The target is an antibiotic biosynthesis monooxygenase from Acetobacteraceae.

Target sequence: MSERTAFVVIAEFVARPERMGDFLVECRADAASSVGLEPGCRSFDAVVPDDAPDHVVLYEVYDSAAAFAAHKATAHYARFAQAVAEMTVGTPVVRSCTRVG

Starting binder, a nanobody numbered sequentially along its chain: QVQLQESGGGTVQPGGSLKLSCSAAPEPFDDDYDVGWFRQAPGQEREFVAGIALMMDIIYYADSVKGRFTISRDNAMNAVYLQMNSVKAEDTAVYYCAAGRNLRNIHLADNYNYWGQGTQVTVSS

Predicted complex (target, then binder):
């Protein structure tokens, strides 16, 4: 990737019934720790679609694929991954993306 | 087309350990794959054991194996492993590796597109 090109991850989750509040806490914690502790994490946004209030979409921007690999090796990510397995249904829809704008 | 090959099956005593391996060919797994381990004992339906969504390394376990089995991946080879510890007689089965891209539900066998031929695990006292 070029120096201007970011490594972008878009992930969408469906929270289990009655677990959306807990899951949002975990999403916010992962976002805050990723931006605060990882030199390679440029931004990390969590949003809830207005038409799907039990969904969370994460928009994560890293310096590189290596920076995302480093993110997955952190303790705060391990906590988040456990929360996903416990608090969401199905499998997350996850895409790695090349930023073009 | 991916082809899956399991290895590491065999006979193990109750309380023992065994490590199963699943690799993809002709190319290794890429991060778009979700990989699952399923098992089937004679006269039983195939059941989910463990799965990993490789893009985010999200890991899922059946309740019956939680705390005893560990799923992992090898980045250098993109192999997926199932470490089986504290095995019980009930773990005796043919174990299958399965894969598909961006699955909707990693627990459901019908979601998977590719299946290995299976490897026998026998727990005998």
């Amino acid at each position: 990737m070029s120096e201007r090109t970011a490594f972008v991850v878009i992930a969408e989750f469906v929270a289990r019934p009655e677990r959306m509040g807990d899951f949002l806490v975990e999403c916010r914690a992962d976002a805050a720790s990723s931006v605060g502790l990882e030199p390679g994490c440029r931004s990390f946004d969590a949003v809830v679609p207005d038409d799907a209030p039990d969904h969370v979409v994460l928009y994560e921007v890293y310096d590189s694929a290596a920076a995302f690999a480093a993110h997955k090796a952190t303790a705060h990510y391990a906590r988040f991954a456990q929360a996903v397995a416990e608090m969401t249904v199905g499998t997350p829809v996850v895409r790695s993306c090349t930023r073009v704008g | 087309q991916v082809q899956l090959q399991e290895s590491g099956g065999g006979t193990v005593q109750p309380g023992g350990s065994l490590k199963l391996s699943c690799s993809a060919a002709p190319e290794p797994f890429d991060d778009d794959y979700d990989v699952g381990w399923f098992r089937q004992a004679p006269g039983q339906e195939r059941e989910f054991v463990a799965g990993i969504a490789l893009m985010m390394d999200i890991i899922y376990y059946a309740d019956s194996v939680k705390g005893r089995f560990t799923i992992s991946r090898d980045n250098a080879m993109n192999a997926v492993y199932l470490q089986m510890n504290s095995v019980k007689a009930e773990d005796t089965a043919v174990y299958y590796c399965a894969a598909g891209r961006n699955l909707r539900n990693i627990h459901l066998a019908d979601n998977y597109n590719y299946w290995g031929q299976g490897t026998q695990v026998t727990v005998s006292s």

All structures here are computed, and every gain or loss in binding is a prediction that no experiment has checked.

## Trial 1

What happens when the binder has glutamate in place of Asp57 and glycine in place of Asn102?

The variant ranks worse than the starting design, which remains the incumbent. Asp57, in CDR2, forms a salt bridge with target Lys72, while Asn102, in CDR3, only grazes target Val94. Glutamate's extra length may misplace the charge, or glycine may loosen the loop, but the variant has no reliable pose to inspect.

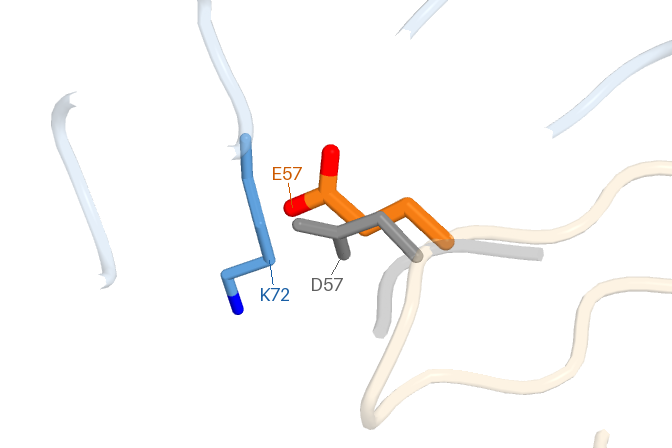
Glutamate (orange, new) in place of Asp57 (gray, old), with target Lys72 (blue). Each close-up shows one of several predicted models, with close polar atoms joined by dashes; the description keeps to bonds found in a majority of the models.

## Trial 2

How does the binder fare with valine in place of Ile58, arginine in place of Asn105 and proline in place of Ile106?

The calculation strongly disfavors the set and cannot place it confidently. In the incumbent, Ile58 rests on the target's helical Ala81 and Val84, Asn105 lies against target Gly90, and the Ile106 backbone hydrogen-bonds to target Thr91. Valine shortens a hydrophobic contact and proline removes a backbone NH; either could matter.

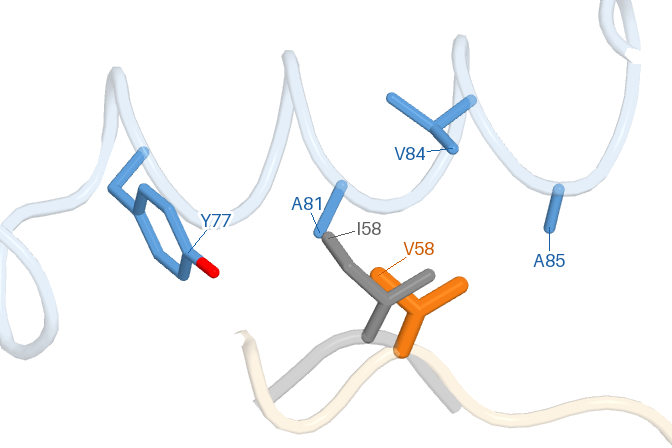
Valine in place of Ile58, with target Tyr77, Ala81, Val84 and Ala85.

## Trial 3

What about glutamate in place of Asp34 and leucine in place of Tyr60?

The pair is predicted to be very damaging. Asp34, in CDR1, hardly reaches target Thr91, whereas Tyr60, in CDR2, covers target Ala85. Losing the ring's broad surface is a plausible cause, though no dependable pose emerges to support this.

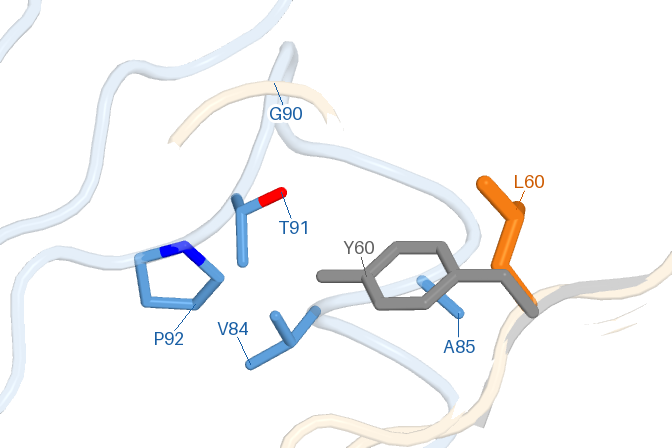
Leucine in place of Tyr60, overlaid on the earlier pose, with target Val84, Ala85 and Gly90 to Pro92.

## Trial 4

What comes of glutamate in place of Asp57, valine in place of Ile58 and glutamate in place of Asn105?

This ranks far worse, with no settled binding mode. The changes involve the incumbent's salt bridge to target Lys72 and its packing on target Ala81, Val84 and Gly90. Both CDR2 substitutions are conservative, yet similar chemistry need not mean similar reach.

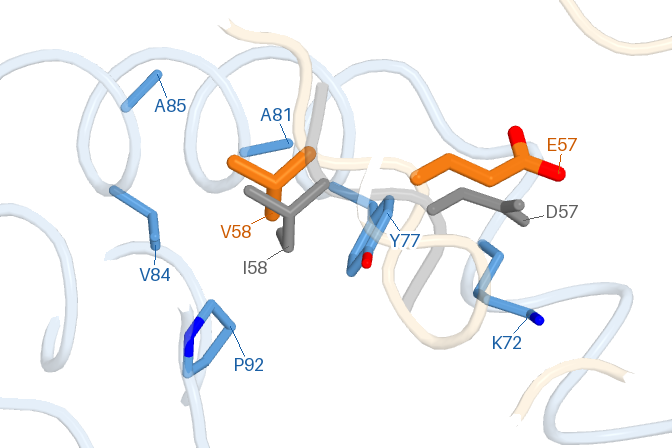
Valine in place of Ile58 and glutamate in place of Asp57, with target Lys72, Ala81 and Val84.

## Trial 5

How does the binder rank with serine in place of Asp34, tyrosine in place of Leu54, and leucine in place of both Ile58 and Tyr60?

It falls far below the incumbent, and its placement is uncertain. Asp34 and Leu54 merely brush target Thr91 and Lys72. Ile58 and Tyr60 do more, together covering target Ala81, Val84 and Ala85, so reshaping both may spoil the fit to that helix.

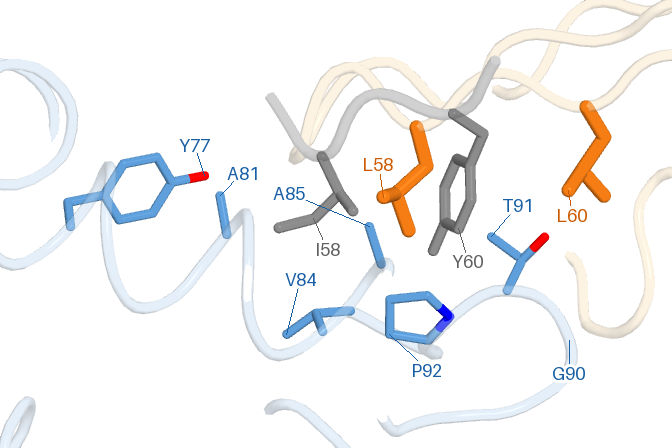
Leucine in place of Ile58 and Tyr60, with target Ala81, Val84 and Ala85.

## Trial 6

What follows from histidine in place of Met55, Leu103 and Arg104, with tyrosine in place of Ile59?

The combination is disfavored and yields no trustworthy pose. Met55 sits against target Val94 and bonds through its backbone to target Lys72, while Arg104 pairs backbone to backbone with target Thr91. Ile59 and Leu103 are peripheral. A rigid, polar histidine may suit Val94 less than flexible methionine does.

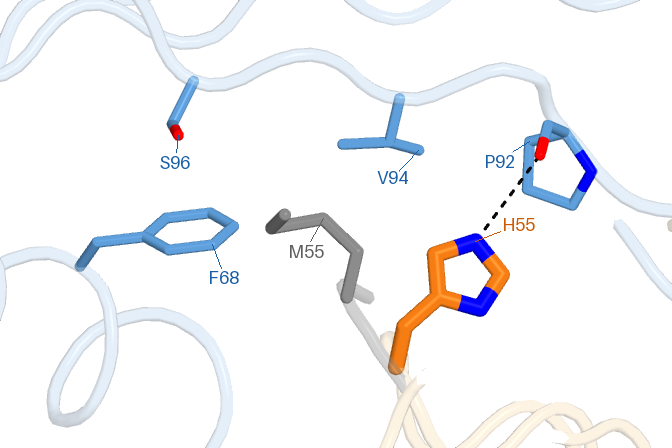
Histidine in place of Met55, with target Phe68, Pro92, Val94 and Ser96.

## Trial 7

What is the effect of leucine in place of Met56 and tryptophan in place of Ile58?

The prediction is that they are damaging. Met56, in CDR2, nestles among target Ala11, Phe13, Tyr77 and Val94. Leucine keeps that hydrophobic character, whereas tryptophan may be too bulky where Ile58 meets the target helix. Without a reliable pose, the two effects cannot be separated.

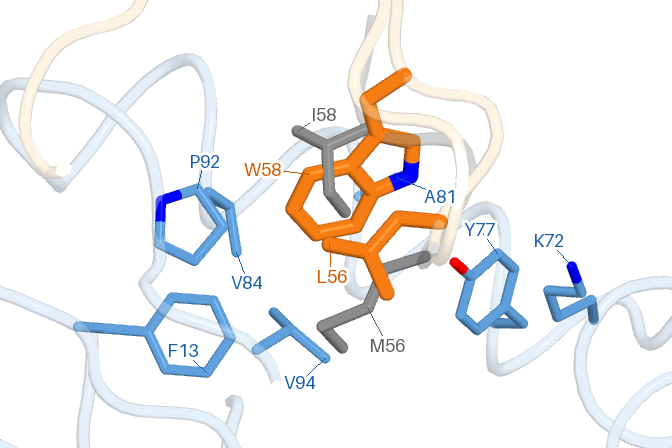
Leucine in place of Met56 and tryptophan in place of Ile58, with target Phe13, Tyr77, Ala81, Val84 and Val94.

## Trial 8

Where do serine in place of Asp57, aspartate in place of Arg104 and phenylalanine in place of Asn105 leave the binder?

It ranks worse and is not confidently placed. Serine cannot form the salt bridge to target Lys72. The other changes reverse a charge and add bulk where CDR3 runs along target Gly90 and Thr91, so several causes are possible.

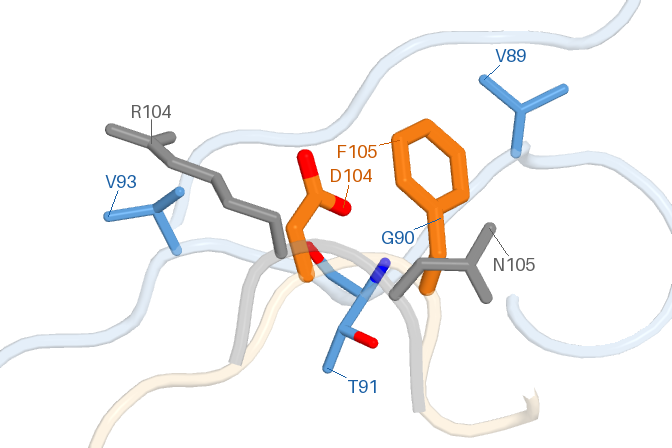
Phenylalanine in place of Asn105 and aspartate in place of Arg104, overlaid on the earlier pose, with target Val89, Gly90 and Thr91.

## Trial 9

What about tryptophan in place of Asp57, tyrosine in place of Asn102, methionine in place of Leu103 and aspartate in place of Arg104?

The calculation disfavors these changes, and the pose is unresolved. Asn102 and Leu103 have only glancing contacts to lose. As in trial 8, target Lys72 loses its acidic partner and binder position 104 turns negative, and either may contribute.

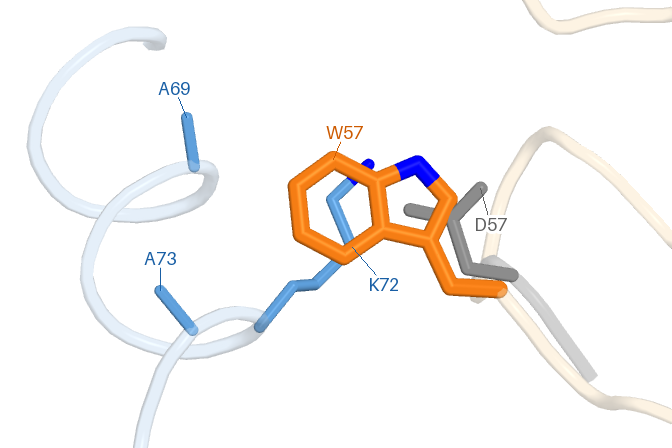
Tryptophan in place of Asp57, with target Ala69, Lys72 and Ala73.

## Trial 10

How do glutamate in place of Asp34, phenylalanine in place of Leu54, arginine in place of Leu103 and valine in place of Ile106 perform?

Together they rank far worse, with no dependable pose. The first three original residues only skim the target, and Ile106 bonds to target Thr91 through backbone atoms that valine also has. The contacts do not explain so large a drop.

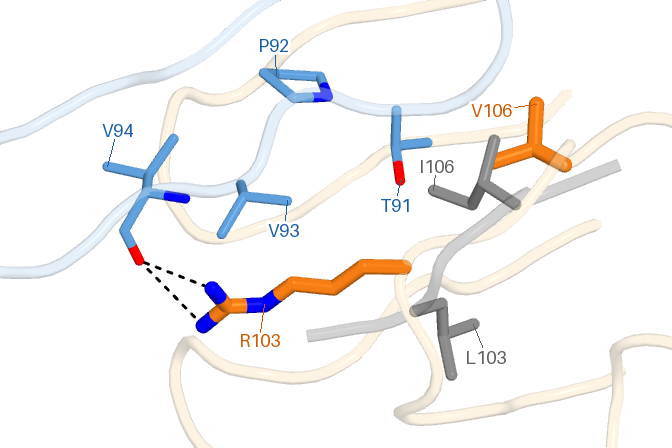
Arginine in place of Leu103 and valine in place of Ile106, with target Thr91 to Val94.

## Trial 11

What happens with threonine in place of Ile59 and asparagine in place of Leu103?

The predicted damage is severe, and no clear pose remains. The original residues have little contact with target Ala85 and Thr91, respectively. Both changes make a hydrophobic position polar, which might unsettle the binder's own loops.

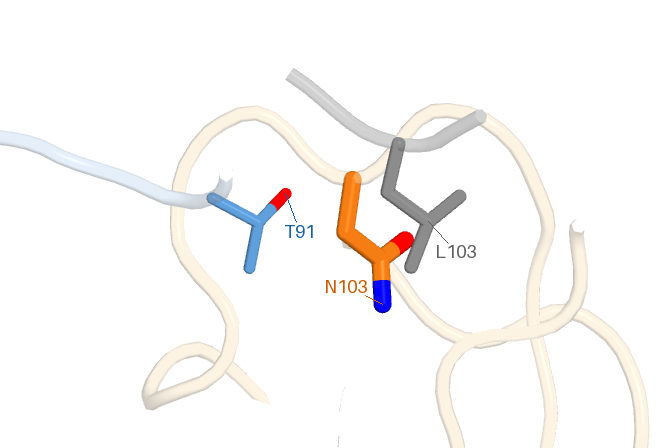
Asparagine in place of Leu103, with target Thr91.

## Trial 12

What comes of leucine in place of Met56, aspartate in place of Asn105 and serine in place of Asn111?

The set is predicted to be highly advantageous and becomes the incumbent. Leu56 keeps the packing on target Phe13 and Val94 and the backbone bond to target Tyr77, but gives up target Ala11. Asp105 lies on target Gly90 as asparagine did, and binder position 111 makes no lasting contact either way.

No new contact explains the gain, though the less flexible leucine may settle more readily into its hydrophobic site. Its presence here points to tryptophan as the likelier problem in trial 7.

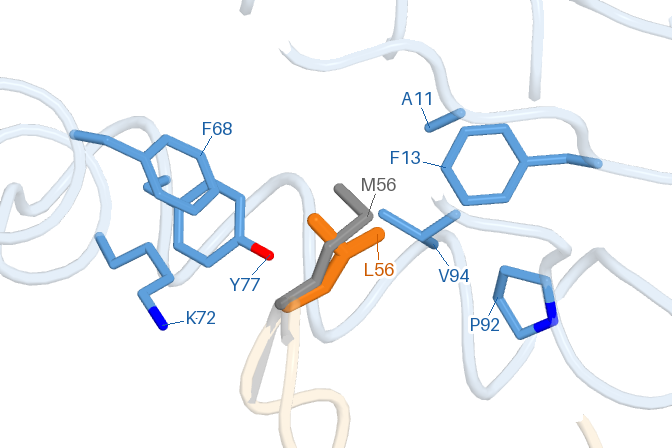
Leucine in place of Met56, with target Ala11, Phe13, Tyr77 and Val94.

## Trial 13

How does the incumbent respond to threonine in place of Ile58 and histidine in place of Asn102?

The result ranks far worse and lacks a convincing pose. Ile58 now covers target Ala81, Val84 and Ala85, while Asn102 just brushes target Val94. Smaller and more polar, threonine probably matches that nonpolar helix face poorly.

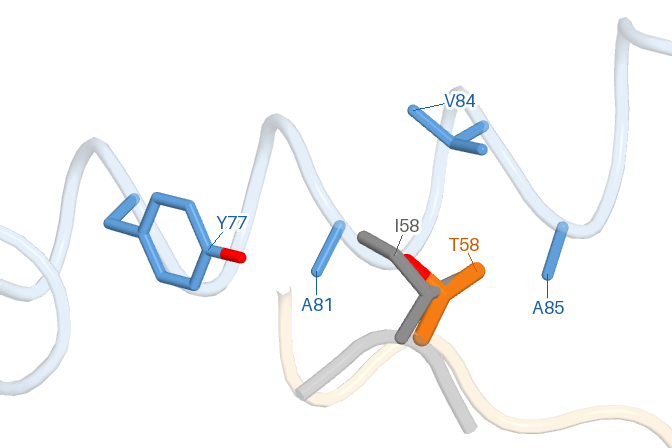
Threonine in place of Ile58, with target Tyr77, Ala81, Val84 and Ala85.

## Trial 14

What is the effect of phenylalanine in place of Leu54 and arginine in place of His107?

The calculation favors the pair, and both are carried forward. Phe54 grazes target Lys72 just as leucine did. His107 had no stable contact, but the longer Arg107 hydrogen-bonds to the backbone of target Ala85, despite approaching the like-charged target Arg16. Binder framework Arg73 also no longer sits close to target Lys72. Both the new bond and the eased repulsion may help.

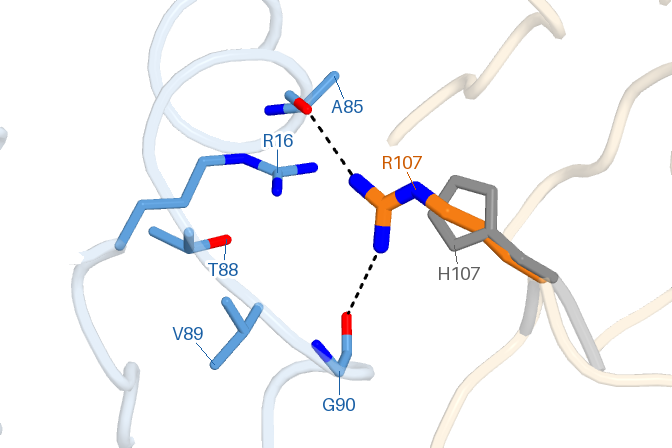
Arginine in place of His107, with target Arg16, Ala85, Thr88 and Gly90.

## Trial 15

What follows from leucine in place of Ile59, arginine in place of Asn102, valine in place of Leu103 and alanine in place of Tyr112?

This variant ranks better and takes over as the incumbent. Asn102 had no persistent contact in the previous design, whereas Arg102 hydrogen-bonds to the backbone of target Val94, on a strand. Binder positions 59 and 103 stay hydrophobic and peripheral, and 112 still makes no steady contact. The new bond is a plausible source of the gain, which comes even though binder Arg73 returns near target Lys72.

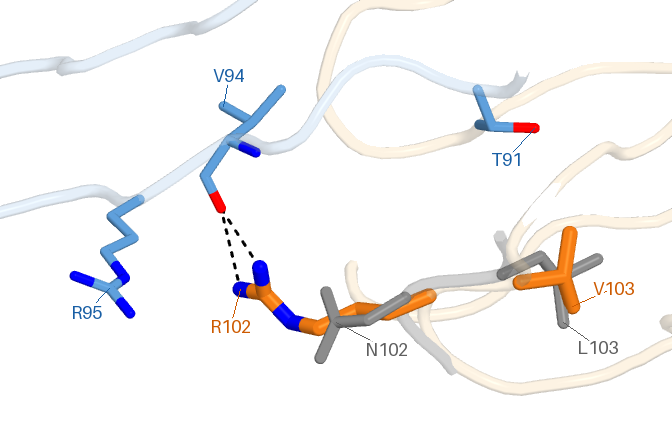
Arginine in place of Asn102 and valine in place of Leu103, with target Thr91, Val94 and Arg95.

## Trial 16

What about proline in place of Arg104 and tyrosine in place of Arg107?

The pair is disfavored. Pro104 preserves the backbone bond to target Thr91, and binder Val103 adds another. However, the incumbent's Arg107 bonds to the backbone of target Ala85, Thr88 and Gly90, while tyrosine only skims Ala85. The likely cost is losing arginine's ability to serve several carbonyls at once.

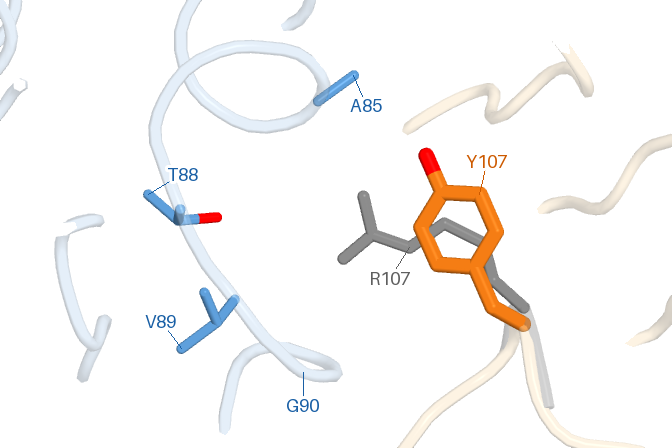
Tyrosine in place of Arg107, with target Ala85, Thr88, Val89 and Gly90.

## Trial 17

How does the binder fare with isoleucine in place of Leu56 and glycine in place of Asp105?

It ranks far below the incumbent and cannot be placed reliably. Leu56 fits against target Phe13, Pro92 and Val94, and Asp105 against target Gly90. Isoleucine branches closer to the backbone and may fit badly, while glycine removes a side chain and may slacken CDR3.

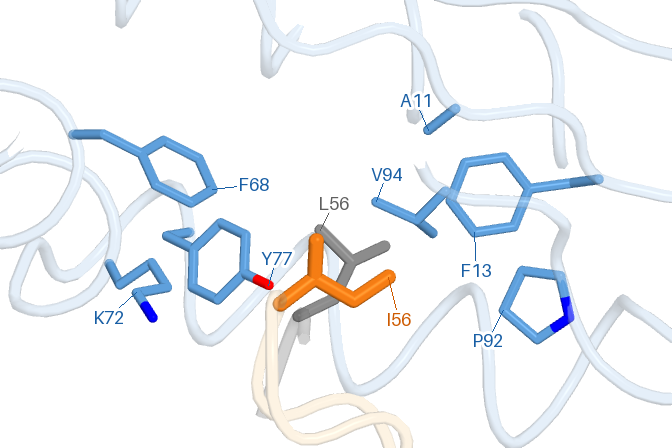
Isoleucine in place of Leu56, with target Phe13, Tyr77, Pro92 and Val94.

## Trial 18

What results from leucine in place of Asp34, valine in place of Met55, glutamine in place of Arg104 and asparagine in place of Arg107?

The calculation strongly disfavors them. Some contacts appear: binder Leu34 and Ala53 meet target Thr91, Val103 bonds to it, and Val55 adds target Pro92. But binder positions 55 and 57 lose their polar links to target Lys72, and 102, 104 and 107 lose their bonds to the target backbone. The added contacts apparently cannot replace this network.

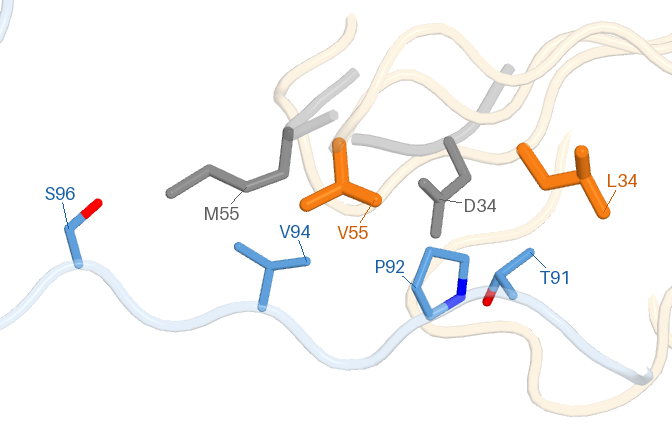
Valine in place of Met55 and leucine in place of Asp34, with target Thr91, Pro92 and Val94.

## Trial 19

What happens with serine in place of Tyr60 and leucine in place of Asp105?

They are predicted to be very damaging, and the binder shifts. Ser60 leaves target Ala85 for target Gly90 and Thr91, while Leu105 trades packing on Gly90 for a backbone bond to Thr91. Binder Asp34, Phe48 and Ala53 gain contacts along that loop, but Ile58 loses Ala85 and Arg102 loses target Val94. The tyrosine ring may help hold the original orientation.

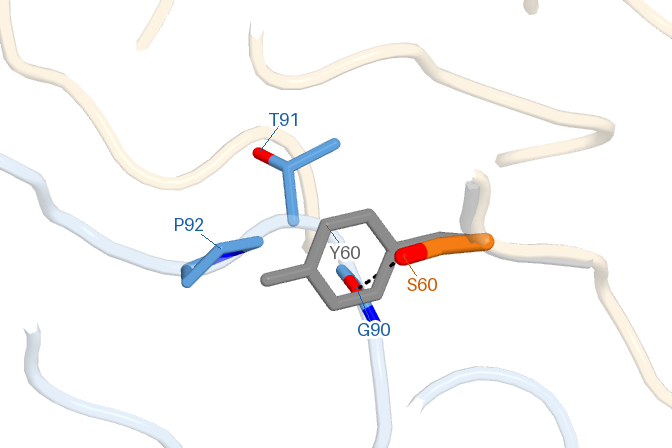
Serine in place of Tyr60, with the old binder overlaid on the new pose beside target Gly90, Thr91 and Pro92.

## What the predictions favor

The best design comes from trial 15 and combines its changes with those of trials 12 and 14. It ranks far better than the start, with a confidently modelled interface.

Final sequence: QVQLQESGGGTVQPGGSLKLSCSAAPEPFDDDYDVGWFRQAPGQEREFVAGIAFMLDILYYADSVKGRFTISRDNAMNAVYLQMNSVKAEDTAVYYCAAGRRVRDIRLADSANYWGQGTQVTVSS

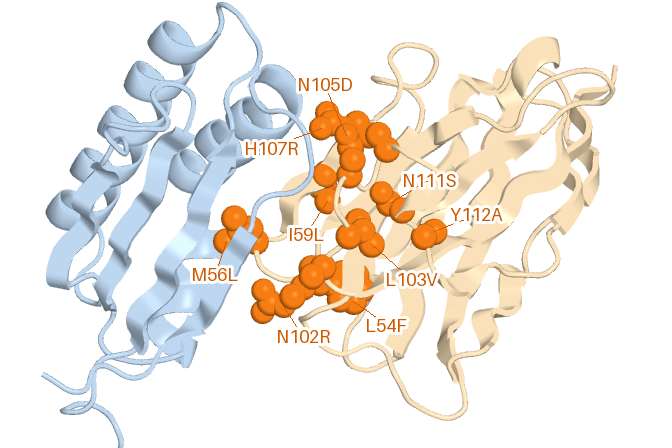
The final complex, with the target pale blue, the binder pale orange and side chains that differ from the start as orange spheres.

In CDR2, the predictions favor closely fitted hydrophobic side chains: Met55 on target Val94, Leu56 against target Phe13, Pro92 and Val94, and Ile58 with aromatic Tyr60 on the helix bearing target Ala81, Val84 and Ala85. The short, acidic Asp57 pairs with target Lys72.

In CDR3, they favor hydrogen bonding. Arg102 reaches the backbone of target Val94, and Arg107 that of target Ala85, Thr88 and Gly90. The main chain of binder positions 104 and 106 holds target Thr91, with the small Asp105 against Gly90.

Because changes always come in groups, individual preferences remain inferences. The calculations argue against replacing Asp57, Ile58 or Tyr60, even conservatively, against making binder positions 59 and 103 polar, and against trading the arginines' hydrogen bonds for extra packing.